User: The target is a putative pre-16S rRNA nuclease from Bacillota, and the binder is a nanobody, each numbered sequentially along its chain.

Target: MRILGLDVGSRTIGVACSDPLLLTAQGMETIRRQSQKKDFARLKEIIKEKDVHRVVVGKPRHMNGDYSENMEKIEQFVSELKKVLPEMEFVYWDERLTTVMATQVLMEGNVRREKRKQFVDKMAAVLILQNYLDAQGG

Starting nanobody: QVQLVESGGGLVQPGGSLRLSCVDSRSISSRYLMNWYRQAPGKERELVAALLSGGTTFYADSVKGRFTISRDNAKNTVYLQMRDLKPEDTAVYYCNLLNLRTGKFAPWGQGTQVTVSS

Modelled complex:
């Protein structure tokens, strides 16, 4: 029984999955969004293949003026996904701490602004899920 | 207490290879973001590579395709395999760990010197 982590964006869905002992998050893939039907079909395949019993969905990364609109988009995504996965448990997780941690690594290494996005996008789903798993263990 | 020791640096010709090691006396857990940085004389410290314990990696554009970060949990060691080395790779290389639970970096080690010259 594993836990799935999702970073839901407008163009992509970042996917991470836990080990069976719920200790580590592994990045699986980035789904390039095409249609809701195709996106959900892929998520259902992953959930079945990995025996997932809980899906952790990251909240918006920034508390800027677009936060409410972005959160609404994420909530709509999850609402539609629940219709095709009615027995699945969904948890929203605030990832602002993971953004602070990623920023510390980037600032220590003097990463330019345009490259910071690459780091965050690549790591986001994994950081969301790992932060969630660590909180449950404590 | 996390204590990090970097090794494996040296003098190498352009196009050569080196494998850097970073040993942690404690078990490296799923709770660390493992990082390699470098600093050349007169330049700012640069993030080279990062690795989450689940296998997800990041590489700076300047080293992508030439460097590989990895780990060996049995040896509590993080590696940086460097190939096709260039003079601009000359620097002191440092590893570091960010604890994902606490948000704190381990104390910095002494680093290991890599010199690429003909």

Where is the site?

Reply: It is a mostly helical surface of the target, spanning M101 to D134, with a neighbouring loop and strand from L23 to G27. All structures and outcomes here are computed predictions of the interface, not measurements.

User: With the starting nanobody as the baseline, does R101Y/F105L tend to improve or spoil binding?

Reply: It seems to do neither in the prediction. Binder F105 lies against target Q104, V105 and E108, while leucine reaches only Q104. Binder position 101 contributes little contact either way. The contacts don't explain why the smaller footprint is tolerated.

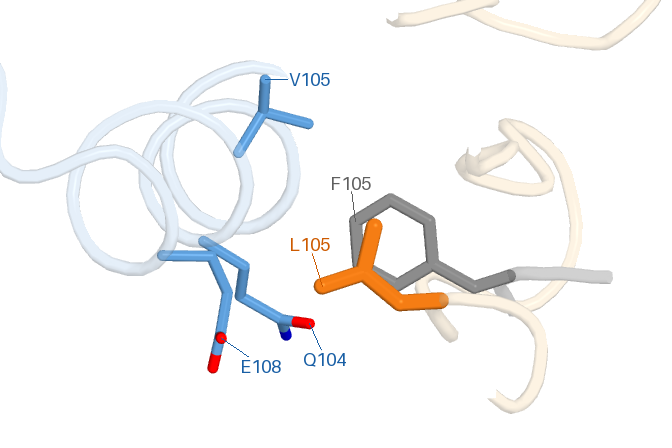
F105L is shown with the old side chain gray, the new one orange, and target Q104, V105 and E108 blue. Here and below, any dashes link polar atoms that lie close in one sampled model; the text goes by what most predictions agree on, which may be fewer bonds.

User: Is S30H/G54D/F58M beneficial, detrimental or neutral?

Reply: Neutral, as modelled. Binder H30 settles against target T24, binder D54 hydrogen-bonds with target Q26 and G27, and binder M58 trades target Q118 for K122 and M123. However, binder T56 loses its own bond to target G27, which may offset the additions.

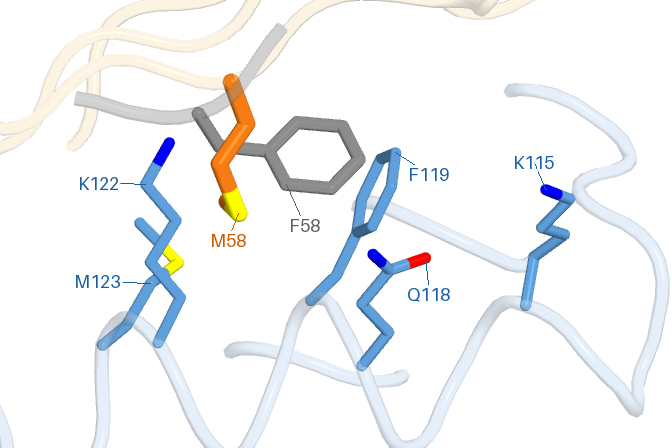
F58M is shown near target Q118, F119, K122 and M123.

User: What's the likely effect of R31P/T56S/F58I?

Reply: A loss in predicted binding. Proline removes the salt bridge from binder R31 to target D134, serine bonds to target K122 instead of G27, and isoleucine swaps target Q118 for V111. The whole nanobody shifts and sheds contacts elsewhere, so no single mutation can be blamed.

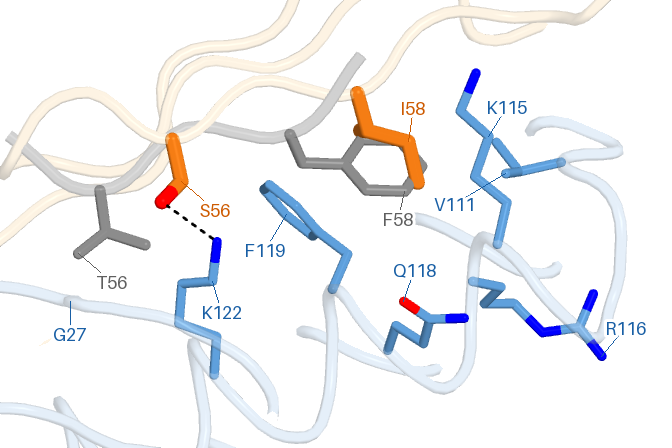
T56S/F58I is shown with target G27, V111, F119 and K122.

User: What is the net effect of L33R/S53L/G54A?

Reply: A large net loss in predicted binding, with no reliable placement of the nanobody. Binder L33 rests on target V105, whereas the other two positions only graze the target. Putting a charge against that nonpolar valine is a plausible cause.

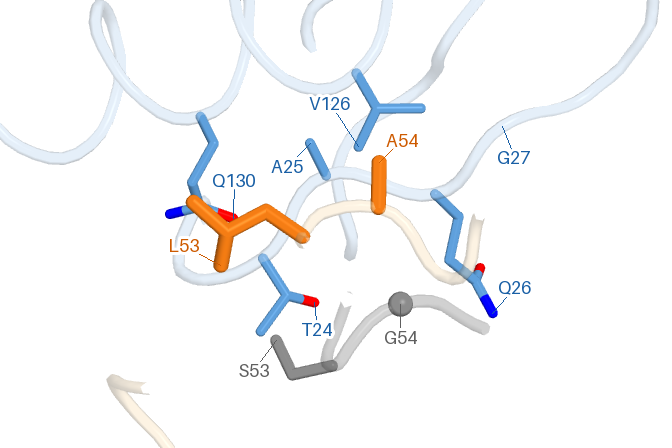
S53L/G54A is overlaid on the baseline pose near target T24, A25 and Q26.

User: Does G54D/R101K tend to improve or spoil binding?

Reply: It is predicted to do neither. Binder D54 again bonds to target Q26 and takes over the bond to target G27 from binder T56, so contacts are partly just redistributed. The lysine finds no lasting partner.

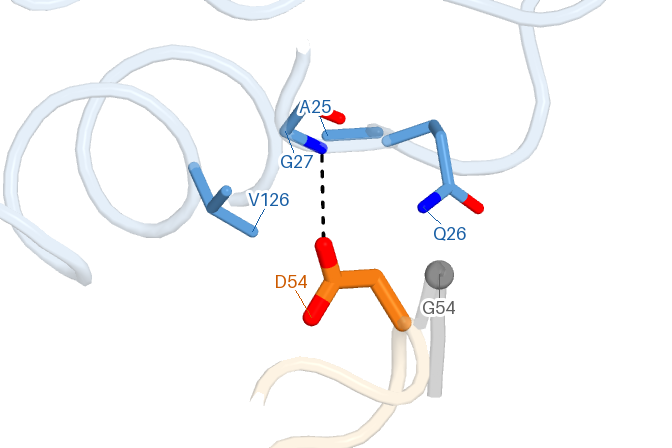
G54D is shown beside target A25, Q26, G27 and V126.

User: Choose one label for R31Q/N35D/F58I: beneficial, detrimental or neutral.

Reply: Strongly detrimental in the prediction, which yields no trustworthy complex. Glutamine lacks the charge that pairs with target D134, aspartate brings a charge beside target V105, and isoleucine removes the ring against target F119. Any of these could contribute.

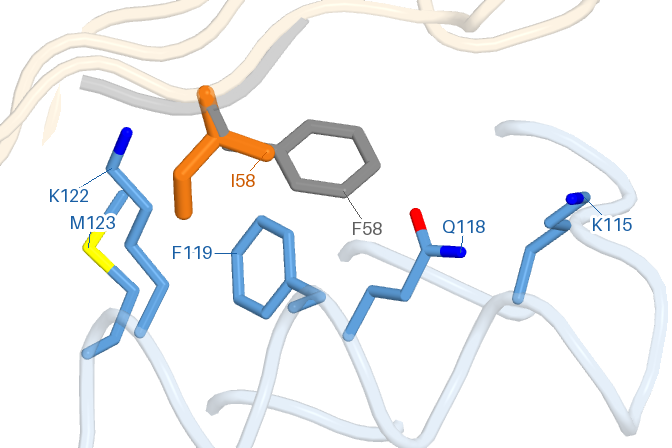
F58I is overlaid on the baseline pose near target Q118, F119 and M123.

User: What's the likely effect of L52E/R101I?

Reply: Weaker binding is expected. Binder L52 covers target M123, V126 and L127, but glutamate keeps only M123, and a carboxylate probably suits this hydrophobic patch poorly. The isoleucine makes no stable contact, and new hydrogen bonds elsewhere don't compensate.

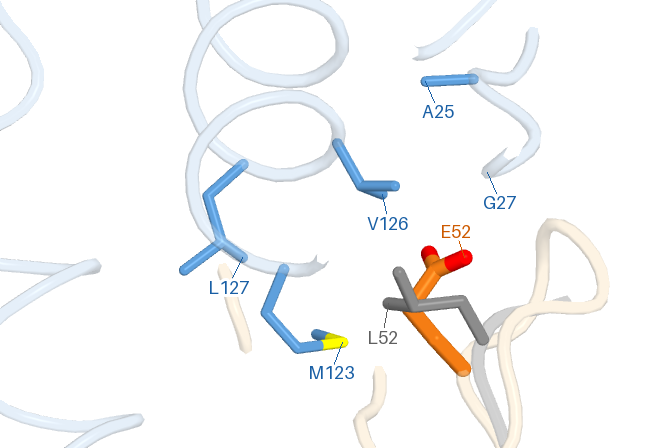
L52E is shown facing target M123, V126 and L127.

User: What is the net effect of adding S30I/L33V/A50K to the baseline?

Reply: A large computed loss, leaving the binding mode uncertain. Binder A50 sits close to target F119 and M123, where a long, charged lysine may not fit. Valine also shortens the side chain facing target V105, while binder position 30 starts with only glancing contacts.

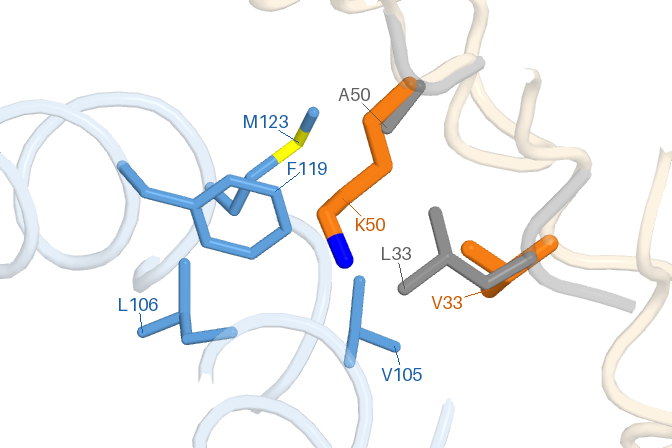
L33V/A50K is overlaid on the baseline pose near target V105, F119 and M123.

User: Does L52N/F105M tend to improve or spoil binding?

Reply: It tends to spoil predicted binding. Asparagine keeps only V126 of the target's hydrophobic patch, and binder positions 105 and 33 both let go of target V105. Since F105L is tolerated, the polar residue at 52 is the likelier cause, though it isn't tested alone.

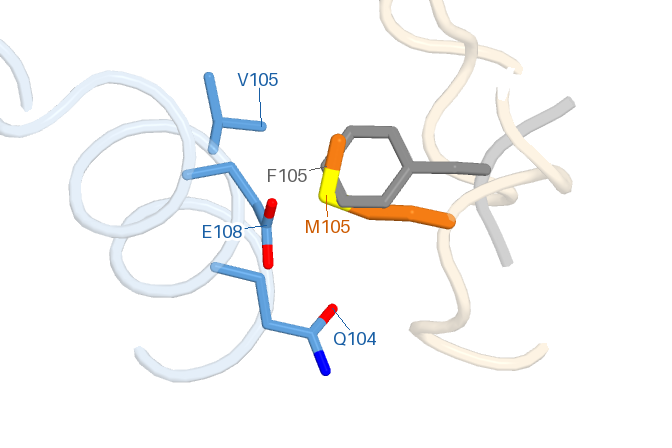
F105M is shown against target Q104, V105 and E108.

User: Is F58V/N99R/L100I beneficial, detrimental or neutral?

Reply: Detrimental, as computed. Valine holds target F119 but loses Q118, while arginine only brushes target M101 and isoleucine stays against it. The cost may be partly indirect, since binder R31 loses its salt bridge and binder L52 leaves target V126.

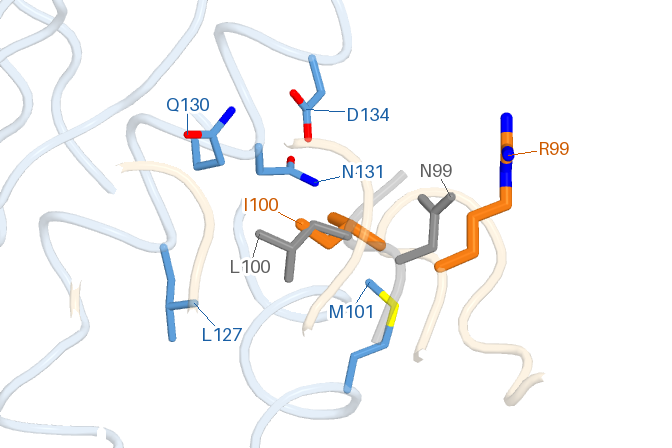
N99R/L100I is shown near target M101, L127 and D134.

User: What's the likely effect of S30H/F58M/L98Y?

Reply: A gain in predicted binding, making this variant the baseline. Binder Y98 keeps leucine's contacts with target M101 and V105 and adds hydrogen bonds to target Q104 and the M101 backbone. Binder H30 bonds to target D134, and methionine meets target F119 and M123. S30H/F58M is neutral alongside G54D, which suggests that tyrosine matters without isolating it.

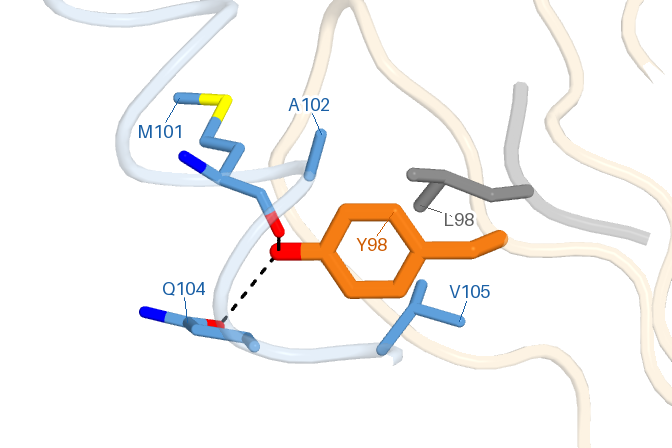
L98Y is shown with target M101, A102, Q104 and V105.

User: What is the net effect of R31E/S53E/L100V on this baseline?

Reply: A large net loss is predicted, with no dependable pose. Binder E31 would face target D134, probably turning attraction into repulsion. The second glutamate adds charge near target T24 and Q130, and valine shortens the side chain touching target A102.

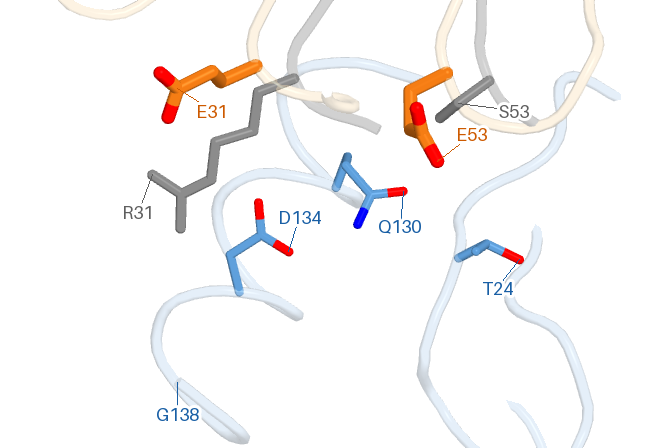
R31E/S53E is shown near target T24, Q130 and D134.

User: Does L33I/G55T tend to improve or spoil binding?

Reply: It tends to improve modelled binding, and both mutations join the baseline. Isoleucine stays on target V105 but leaves A102. Threonine touches target Q26 and bonds to the G27 backbone, where glycine has no steady contact, and binder S53 bonds to target A25. This hold on the strand may outweigh hydrogen bonds lost from binder H30 and Y98.

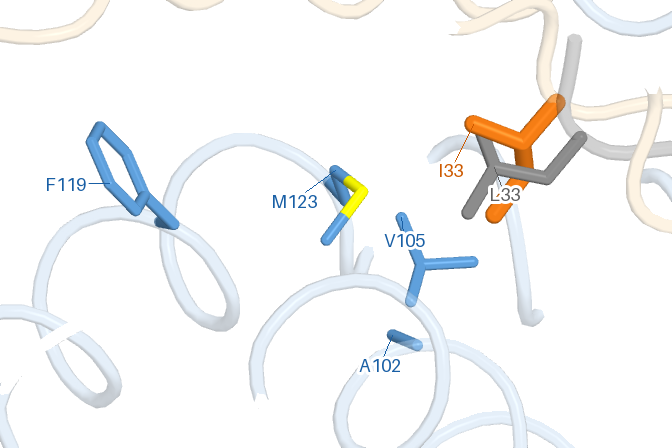
L33I is shown among target A102, V105, F119 and M123.

User: Which label fits R31H/S53G/G54D: beneficial, detrimental or neutral?

Reply: Beneficial in the prediction, so it becomes the baseline. Binder H31 hydrogen-bonds to target D134 while binder R101 takes over the salt bridge. Glycine gives up the bond to target A25, but aspartate engages target Q26 through backbone and side chain. Earlier variants with G54D are neutral, so any benefit from it may depend on its neighbours.

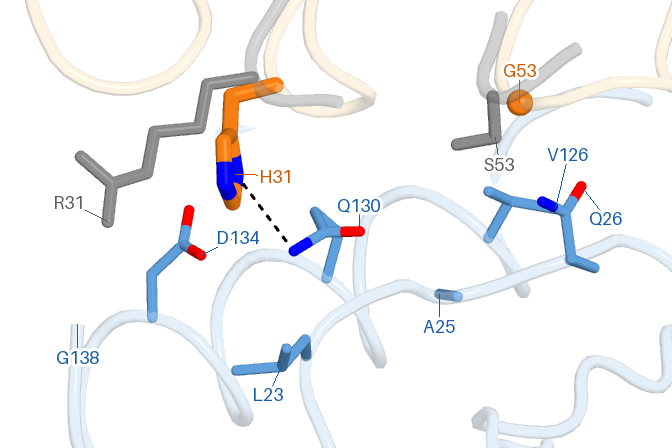
R31H/S53G is shown with target A25, Q26 and D134.

User: What's the likely effect of H30T/L52F/D54S?

Reply: A large loss in expected binding. Serine drops the hydrogen bonds to target Q26, and phenylalanine trades target M123 for Q130, perhaps because its ring fits the patch less well than leucine. Threonine preserves the contact with target T24.

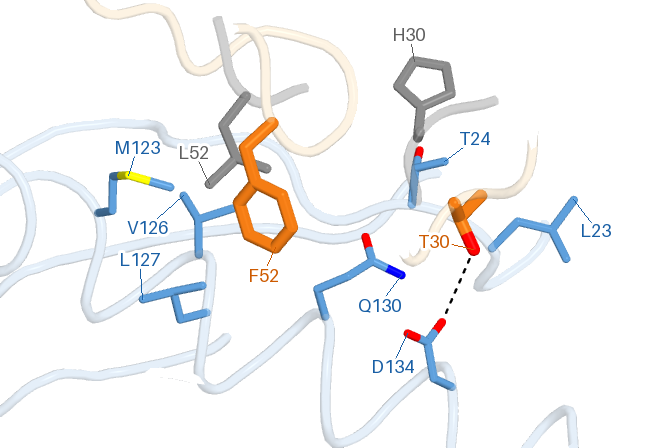
H30T/L52F is shown near target T24, M123, V126, L127 and Q130.

User: What is the net effect of T56A/Y59N/Y98N?

Reply: A large net loss in computed binding. Binder N98 retains target V105 but lacks tyrosine's reach to M101 and Q104, and binder L100 and D54 lose contacts too. Binder T56 and Y59 only skim the target in the baseline, so position 98 is the main suspect.

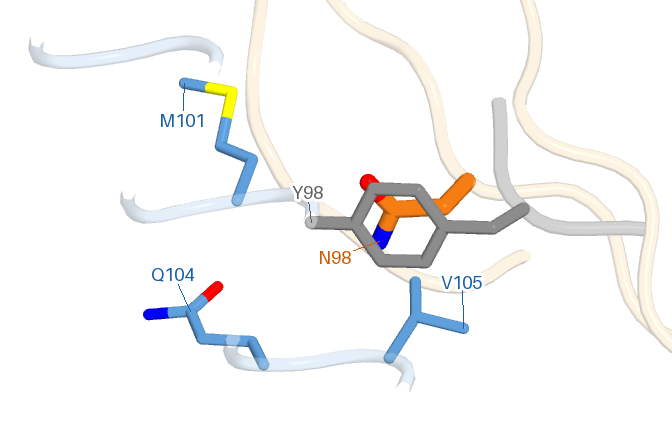
Y98N is shown beside target M101, Q104 and V105.

User: Which design is best overall?

Reply: The one carrying S30H/R31H/L33I/S53G/G54D/G55T/F58M/L98Y. It is predicted to bind far better than the start, with a confidently modelled interface.

Final nanobody: QVQLVESGGGLVQPGGSLRLSCVDSRSISHHYIMNWYRQAPGKERELVAALLGDTTTMYADSVKGRFTISRDNAKNTVYLQMRDLKPEDTAVYYCNLYNLRTGKFAPWGQGTQVTVSS

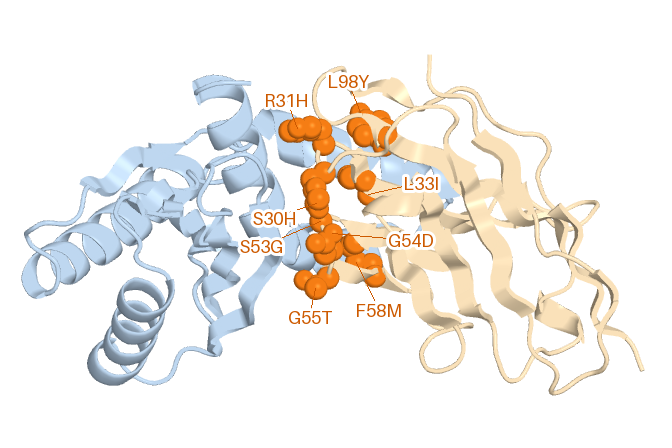
The whole complex shows the target pale blue and the binder pale orange, with side chains that differ from the start as orange spheres.

User: What does this target want from a binder?

Reply: The predictions favor a nonpolar core: binder I33 on target V105 and M123, binder L52 on target M123, V126 and L127, and binder M58 on target F119 and M123. At binder position 98 they favor tyrosine, which both covers the helix and hydrogen-bonds to target Q104.

Around that core they favor polar partners, with binder D54 at target Q26 and binder H31 and R101 at target D134. The binder's framework residues Y37, R45, L47 and D61 engage the target between V105 and K115, though no variant tests them.

The predictions disfavor variants with charge at binder positions 33, 35 or 50, an acid at 31, polar or aromatic replacements at 52, valine or isoleucine at 58, or a short polar residue at 98. Every variant combines mutations, so these individual preferences remain inferences.